Designing a minibinder against Ferritin A

How does a small protein grip a largely helical surface where oily side chains lie among hydroxyl groups and charges? Burying the oily groups generally pays, while burying polar ones costs energy unless they find partners. This site on Ferritin A from Bacteroidales poses that problem to a 94-residue, three-helix binder.

Target sequence: MDKRIENAMNELINTEIWSTGLYLSLQVYFEDERLPILSSWLNSQAQDNMNKVYQMMNRICHDGGCVVINEMKRDTHEWTTPLNALNELLEHEQYISRQVNTFLILCWNVSMSFHSFISGLYADRIYVSTAFMELLRILAKENERKLPYF

Starting binder: PTQFDVVVDLARPRLAAGDDPAELSREVDDAYERGQAKLQRERRTLEALLAHADELTDEQVAFLEFHLSRVGKAEDLLEDAYEALQRIIREAQQ

Co-folded model of the target and the binder:
């Protein structure tokens, strides 16, 4: 398989593994802060992240590439408020969206087969998460003293 | 739980904590308009490509139709979240 695509897919795989760890940590934090709906949603997103990891790993293997899983440093994350935690979630979601868009541009120039694979795998993020993120930004703008949960 | 269940759950405590409902309503309108504009731009692109379907393979048409379907799902979710949020905000204004 093309080495540029292999490298970018391995980067995205490792990002999604990191995201899974982050979302599980946020899930525990938000459960402790008595926000169980957000906690449950994060659990579902962590599962979706790993499903993407498995599909990308399978594609690399079928195309004769090599999957590289990086060392994961322990996350000593310390969120002081629910708003602080929510802002980190939003920043991470924006980071993944930029990484996926950059990879789609590479795929467009190198291989339409991989472009179709990645855009199909991330279609809901491209469309559904965009709408969701616009609404979540509003909720992240207020200081802690105005929200009993933030 | 869906994305808009999360949004609805987060909006209630903001209003209970004393957020100005009129300002929150304007921010929700702006976010909805931005989200809708992005989704409609994607829809227009996909529809323009499908207008040339006689020049496309069956696989290419299926790809475009799949993405158009996912845009439609996102539009419905955004509208549902918007309506739920504005309903909650109106209740806080009464």
């Amino acid at each position: 398989m093309d080495k540029r695509i292999e490298n970018a897919m391995n980067e995205l795989i490792n990002t999604e593994i990191w995201s899974t760890g982050l979302y599980l940590s946020l899930q525990v934090y938000f459960e402790d802060e008595r926000l169980p709906i957000l906690s449950s949603w994060l659990n579902s997103q962590a599962q979706d992240n790993m499903n993407k990891v498995y599909q990308m790993m399978n594609r690399i293997c079928h195309d004769g590439g090599c999957v590289v899983i990086n060392e994961m440093k322990r996350d000593t994350h310390e969120w002081t408020t629910p708003l602080n935690a929510l802002n980190e979630l939003l920043e991470h979601e924006q980071y993944i969206s930029r990484q996926v868009n950059t990879f789609l541009i590479l795929c467009w120039n190198v291989s339409m087969s991989f472009h179709s694979f990645i855009s199909g795998l991330y279609a809901d993020r491209i469309y559904v998460s965009t709408a969701f993120m616009e609404l979540l930004r509003i909720l992240a703008k207020e200081n802690e003293r105005k929200l009993p949960y933030f | 739980p869906t994305q808009f269940d999360v949004v609805v759950d987060l909006a209630r405590p903001r209003l209970a904590a004393g957020d100005d409902p009129a300002e929150l309503s304007r921010e929700v309108d702006d976010a909805y308009e931005r989200g809708q504009a992005k989704l409609q731009r994607e829809r227009r692109t996909l529809e323009a490509l499908l207008a040339h379907a006689d020049e496309l393979t069956d696989e290419q048409v299926a790809f475009l139709e799949f993405h158009l379907s996912r845009v439609g799902k996102a539009e419905d979710l955004l509208e549902d979240a918007y309506e739920a949020l504005q309903r909650i905000i109106r209740e806080a204004q009464q």

All structures and binding effects here come from calculation, not measurement. Each trial changes the running best, initially the starting binder, and is compared with it. Changes carry forward only where stated.

1. What do A11L in helix 1 and F63D in helix 3 do together? Prediction: computed binding goes up sharply, and both carry forward. Leucine rests against target L139, which alanine only grazes. Phenylalanine contacts target S116, whereas aspartate meets target M112 and hydrogen-bonds to H115, S116 and S119. Both changes plausibly match their surroundings better, but their contributions are not separated.

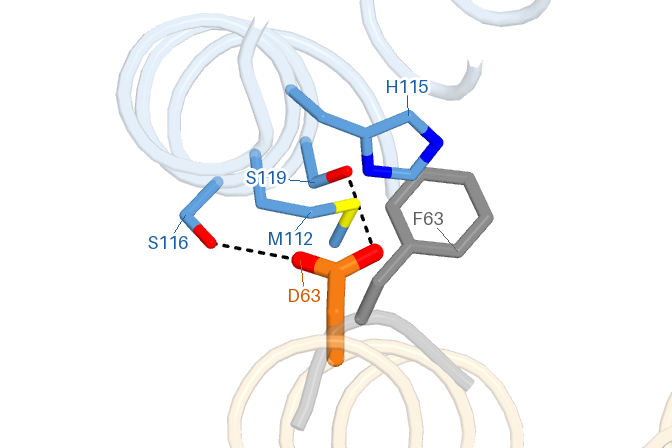
F63D near target M112, H115, S116 and S119 (blue), with the old side chain gray, the new one orange, and the old binder overlaid on the new pose. In every panel, a dashed line is a polar contact in that particular model; the text follows the consensus of the predictions, so the two can differ.

2. How do L46E in helix 2 and L77Y in helix 3 fare? Prediction: the calculation disfavors them. Glutamate turns a faint contact with target Y127 into a hydrogen bond. Tyrosine keeps leucine's contact with target V128 but loses F132, and that lost nonpolar packing may outweigh the gain.

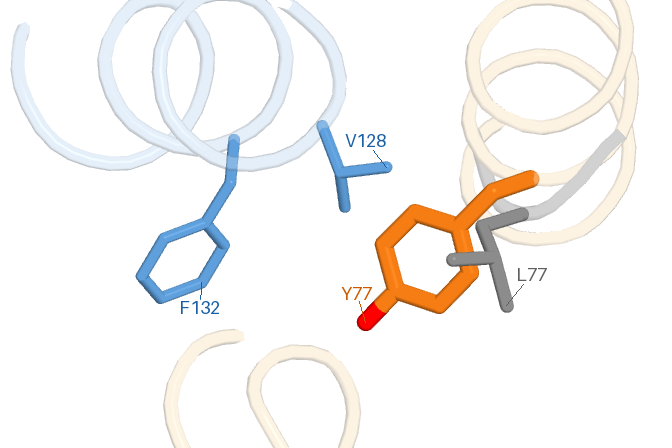
L77Y beside target V128 and F132.

3. Does adding a charge to helix 3 with Q60E matter? Prediction: computed binding holds about level. Both side chains lie against target W108 and M112, suggesting that their shared shape matters more than charge.

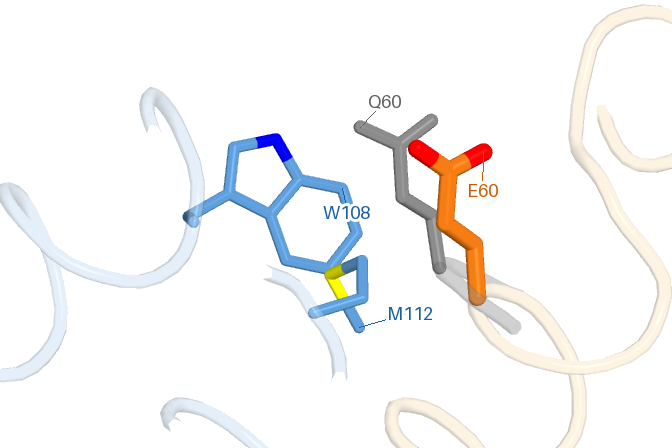
Q60E with target W108 and M112.

4. What follows from D63L and L85S, both in helix 3? Prediction: computed binding goes down. Leucine 63 touches target M112, H115 and S116 but cannot make aspartate's hydrogen bonds. Serine 85 gives up leucine's nonpolar contact with target L135. Either loss could be responsible.

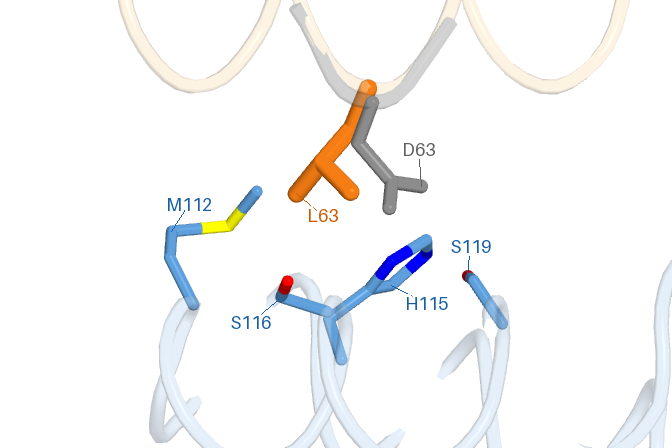
D63L among target M112, H115, S116 and S119.

5. What about L11M in helix 1 with F66L in helix 3? Prediction: the pair is strongly disfavored. Methionine only brushes target L139, where leucine sits firmly, and position 66 loses target S119 and G120. The salt bridge from binder R70 to target D124 also disappears, so the cost may be shared.

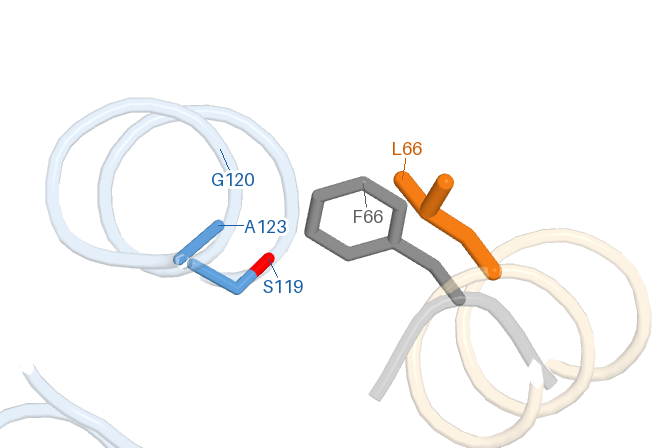
F66L near target S119, G120 and A123.

6. Does shortening a helix 1 side chain through Q3N register? Prediction: computed binding is essentially unchanged. Asparagine retains glutamine's contacts with target W41 and F132 and adds V128, so either amide seems to fit.

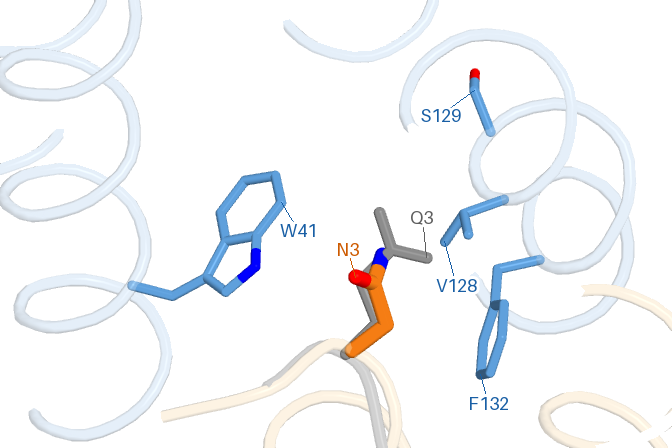
Q3N with target W41, V128, S129 and F132.

7. How does helix 1 respond to V7D? Prediction: computed binding goes down steeply. Valine nestles among target F132, L136 and L139, while the variant cannot be placed reliably. A carboxylate here would probably shed water without finding a polar partner.

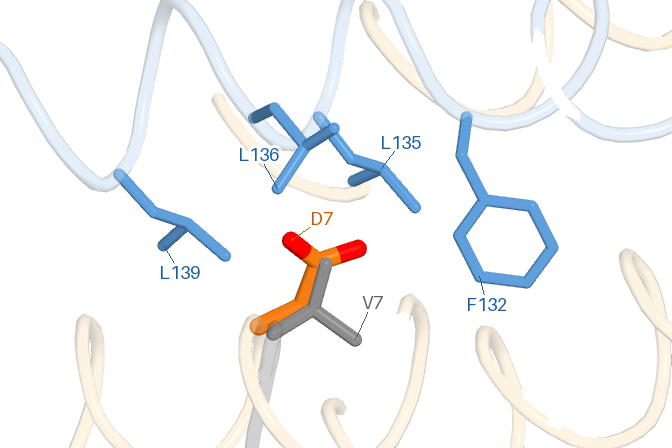
V7D overlaid on the earlier design's pose, near target F132, L135, L136 and L139.

8. And L10Q, one helical turn along? Prediction: the calculation strongly disfavors it. Leucine contacts target L139; with glutamine, the binder's placement becomes uncertain. A polar amide is presumably a poor partner for this hydrocarbon surface.

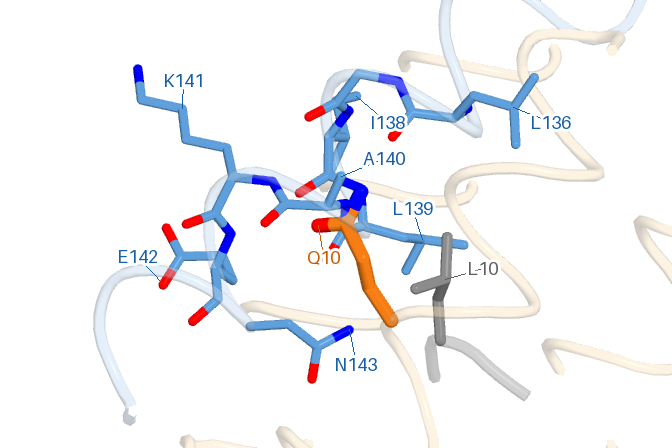
L10Q overlaid on the earlier design's pose, beside target L136 through N143.

9. What happens with L56M in a loop and D63F in helix 3? Prediction: computed binding drops a long way. Position 56 loses its faint touch on target W108. The restored phenylalanine contacts only target S116, without aspartate's hydrogen bonds. This fits a polar preference at 63, although the loop change may contribute.

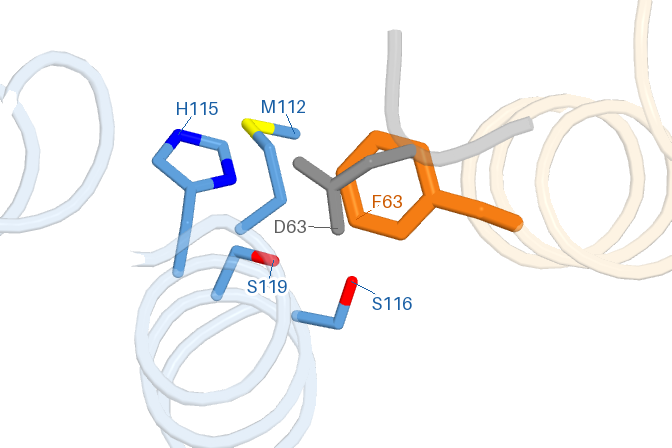
D63F with target M112, H115, S116 and S119.

10. What does L64Y do in helix 3? Prediction: it is heavily disfavored. Leucine and tyrosine both contact target W108, and although binder L39 loses target A131 elsewhere, the contacts do not explain so large an effect.

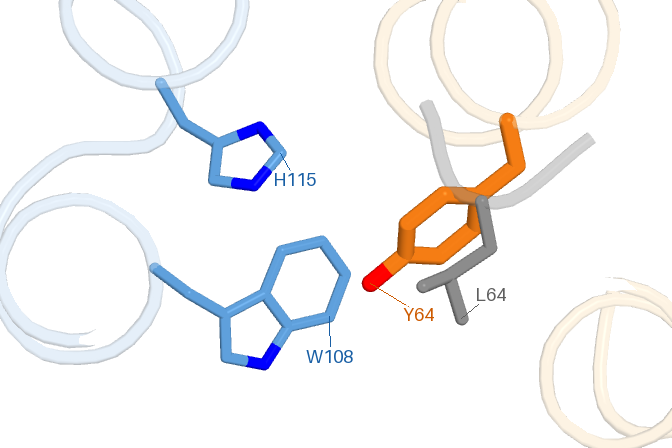
L64Y beside target W108 and H115.

11. How do V28W in helix 2 and Q60V in helix 3 combine? Prediction: computed binding goes far down. Beforehand, valine 28 skims target L135 and glutamine 60 meets target W108 and M112; afterward, no dependable complex emerges. Tryptophan may be too bulky, but its effect is not isolated.

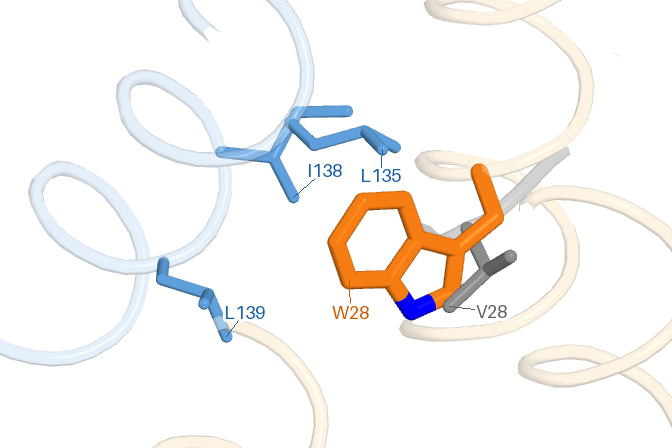
V28W near target L135, I138 and L139.

12. What does F66L do alone? Prediction: the calculation disfavors it strongly. The ring covers target S119 and G120, whereas leucine finds no lasting contact, and binder D63 loses its hydrogen bonds to target S116 and S119. A broad ring may suit the flat surface that glycine leaves. This change alone could account for trial 5.

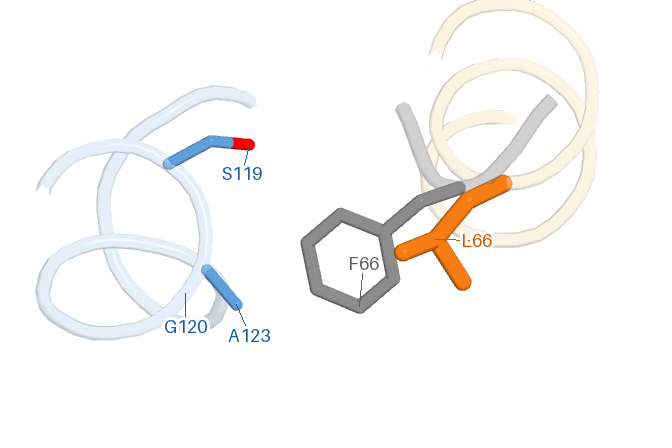
F66L beside target S119, G120 and A123.

13. What comes of V28G in helix 2 plus A74M in helix 3? Prediction: computed binding falls sharply. Valine lightly touches target L135, and alanine sits against target Y127 and V128, but the variant has no trustworthy arrangement. Glycine might loosen its helix, or methionine might crowd the interface.

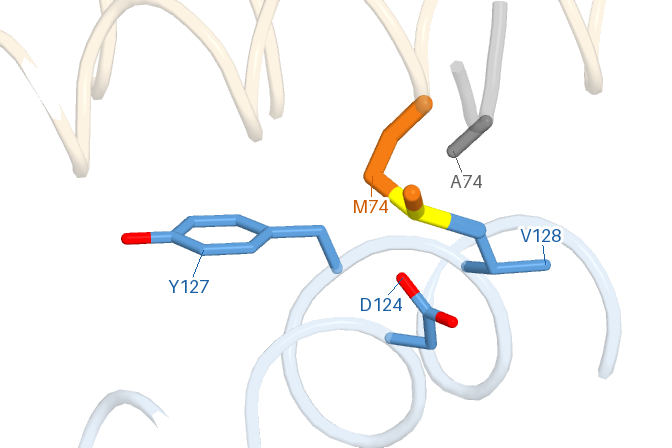
A74M with target D124, Y127 and V128.

14. Where do L10K and A17L in helix 1 lead? Prediction: they are strongly disfavored. In the running best, position 10 meets target L139 and position 17 meets target K146; the new contacts cannot be assigned with confidence. Burying lysine's charge is a likely cost, consistent with trial 8, though A17L may also matter.

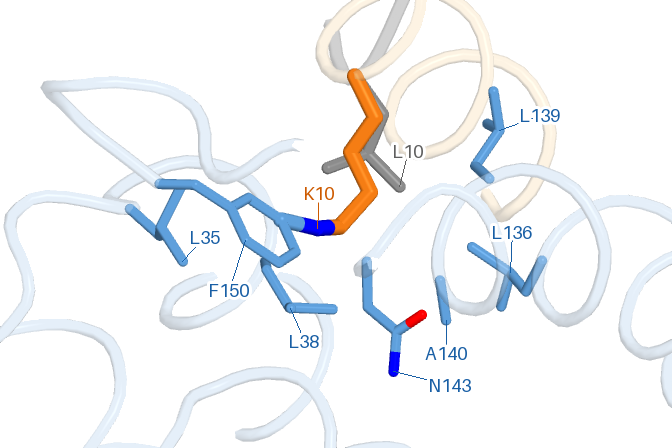
L10K among target residues including L35, L38, L136 and L139.

15. What is the effect of P13R in helix 1? Prediction: computed binding goes up, and the change joins the running best. Proline scarcely reaches target N143, whereas arginine lies along target L35 and hydrogen-bonds to the backbone of target R34. Its long, polar-tipped side chain seems suited to this loop, and removing proline may also steady the helix.

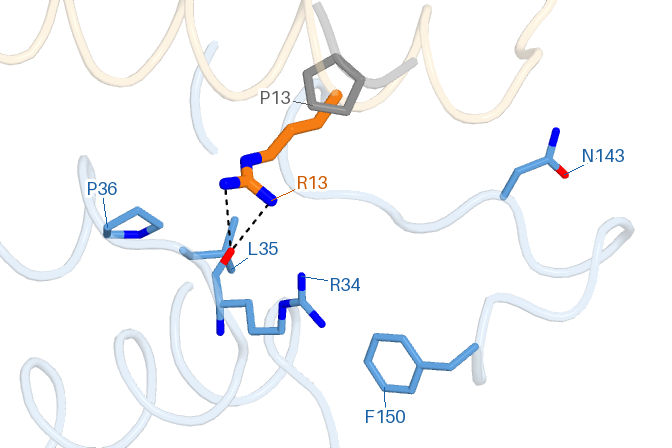
P13R near target R34, L35, P36, N143 and F150.

16. How does L10Y compare? Prediction: computed binding stays about the same. Tyrosine keeps leucine's contacts with target L139 and A140 and adds L35, L38, L86 and L136, while binder V7 loses target L139. The ring probably preserves the nonpolar character needed here, but wider contact brings no clear gain.

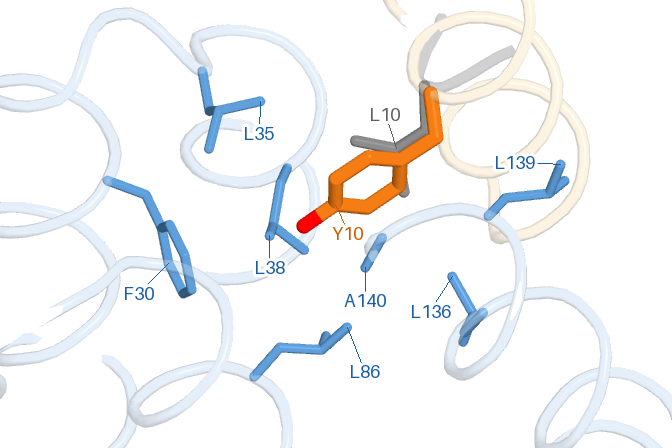
L10Y among target F30, L35, L38, L86, L136, L139 and A140.

17. What if L11F accompanies F66L? Prediction: computed binding goes down. Phenylalanine 11 extends leucine's reach from target L139 to L135 and I138, while position 66 again loses target S119 and G120. The drop is milder than for F66L alone, hinting at compensation, though the running best now differs.

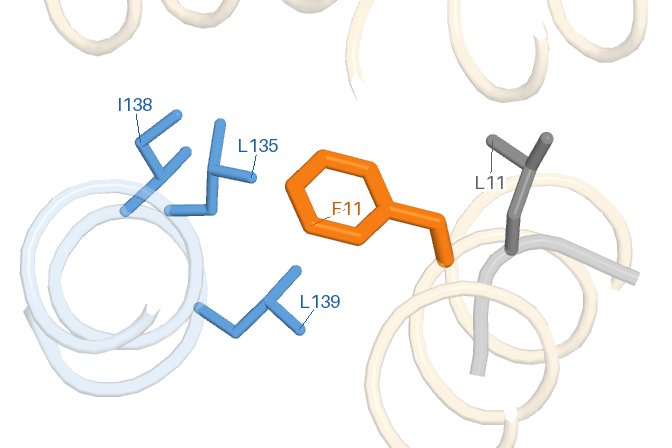
L11F beside target L135, I138 and L139.

18. Does removing a charge from helix 3 with E59M matter? Prediction: the calculation has no clear preference. Glutamate and methionine both rest on target M112, so this contact probably does not depend on charge.

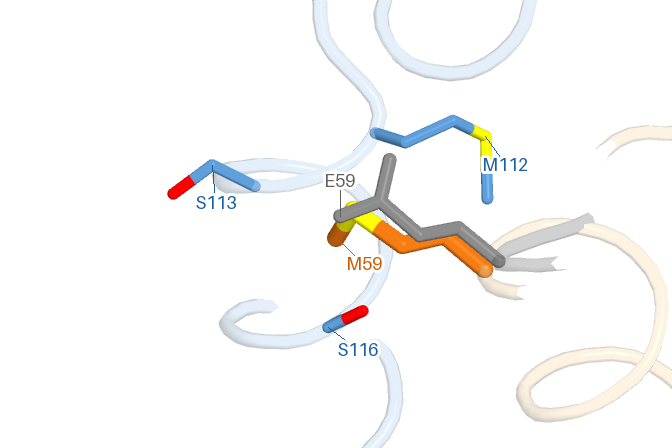
E59M with target M112, S113 and S116.

The best design overall comes from trial 15 and carries A11L, P13R and F63D. Its computed binding is far above the starting binder's, and its interface is confidently predicted.

Final binder: PTQFDVVVDLLRRRLAAGDDPAELSREVDDAYERGQAKLQRERRTLEALLAHADELTDEQVADLEFHLSRVGKAEDLLEDAYEALQRIIREAQQ

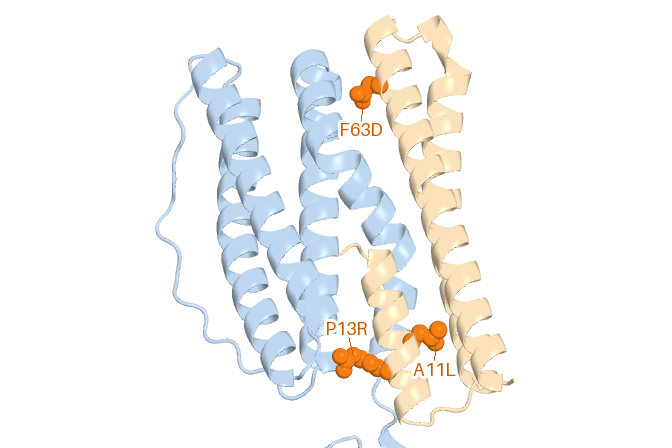
The final complex, with the target pale blue, the binder pale orange, and the A11L, P13R and F63D side chains as orange spheres.

What does this target want from a binder? The predictions favor nonpolar side chains around target L139: valine at binder position 7, leucine or tyrosine at 10, and probably leucine at 11. They favor arginine at 13 to reach the target's loop, phenylalanine at 66 over target S119 and G120, and, judging from paired changes, a hydrogen-bonding aspartate at 63. Binder positions 3, 59 and 60 tolerate the single changes tried. The predictions argue against a charge at 7, an amide or probably a charge at 10, tyrosine at 64 and leucine at 66. Less certainly, they also disfavor large changes in size at 28 and 74.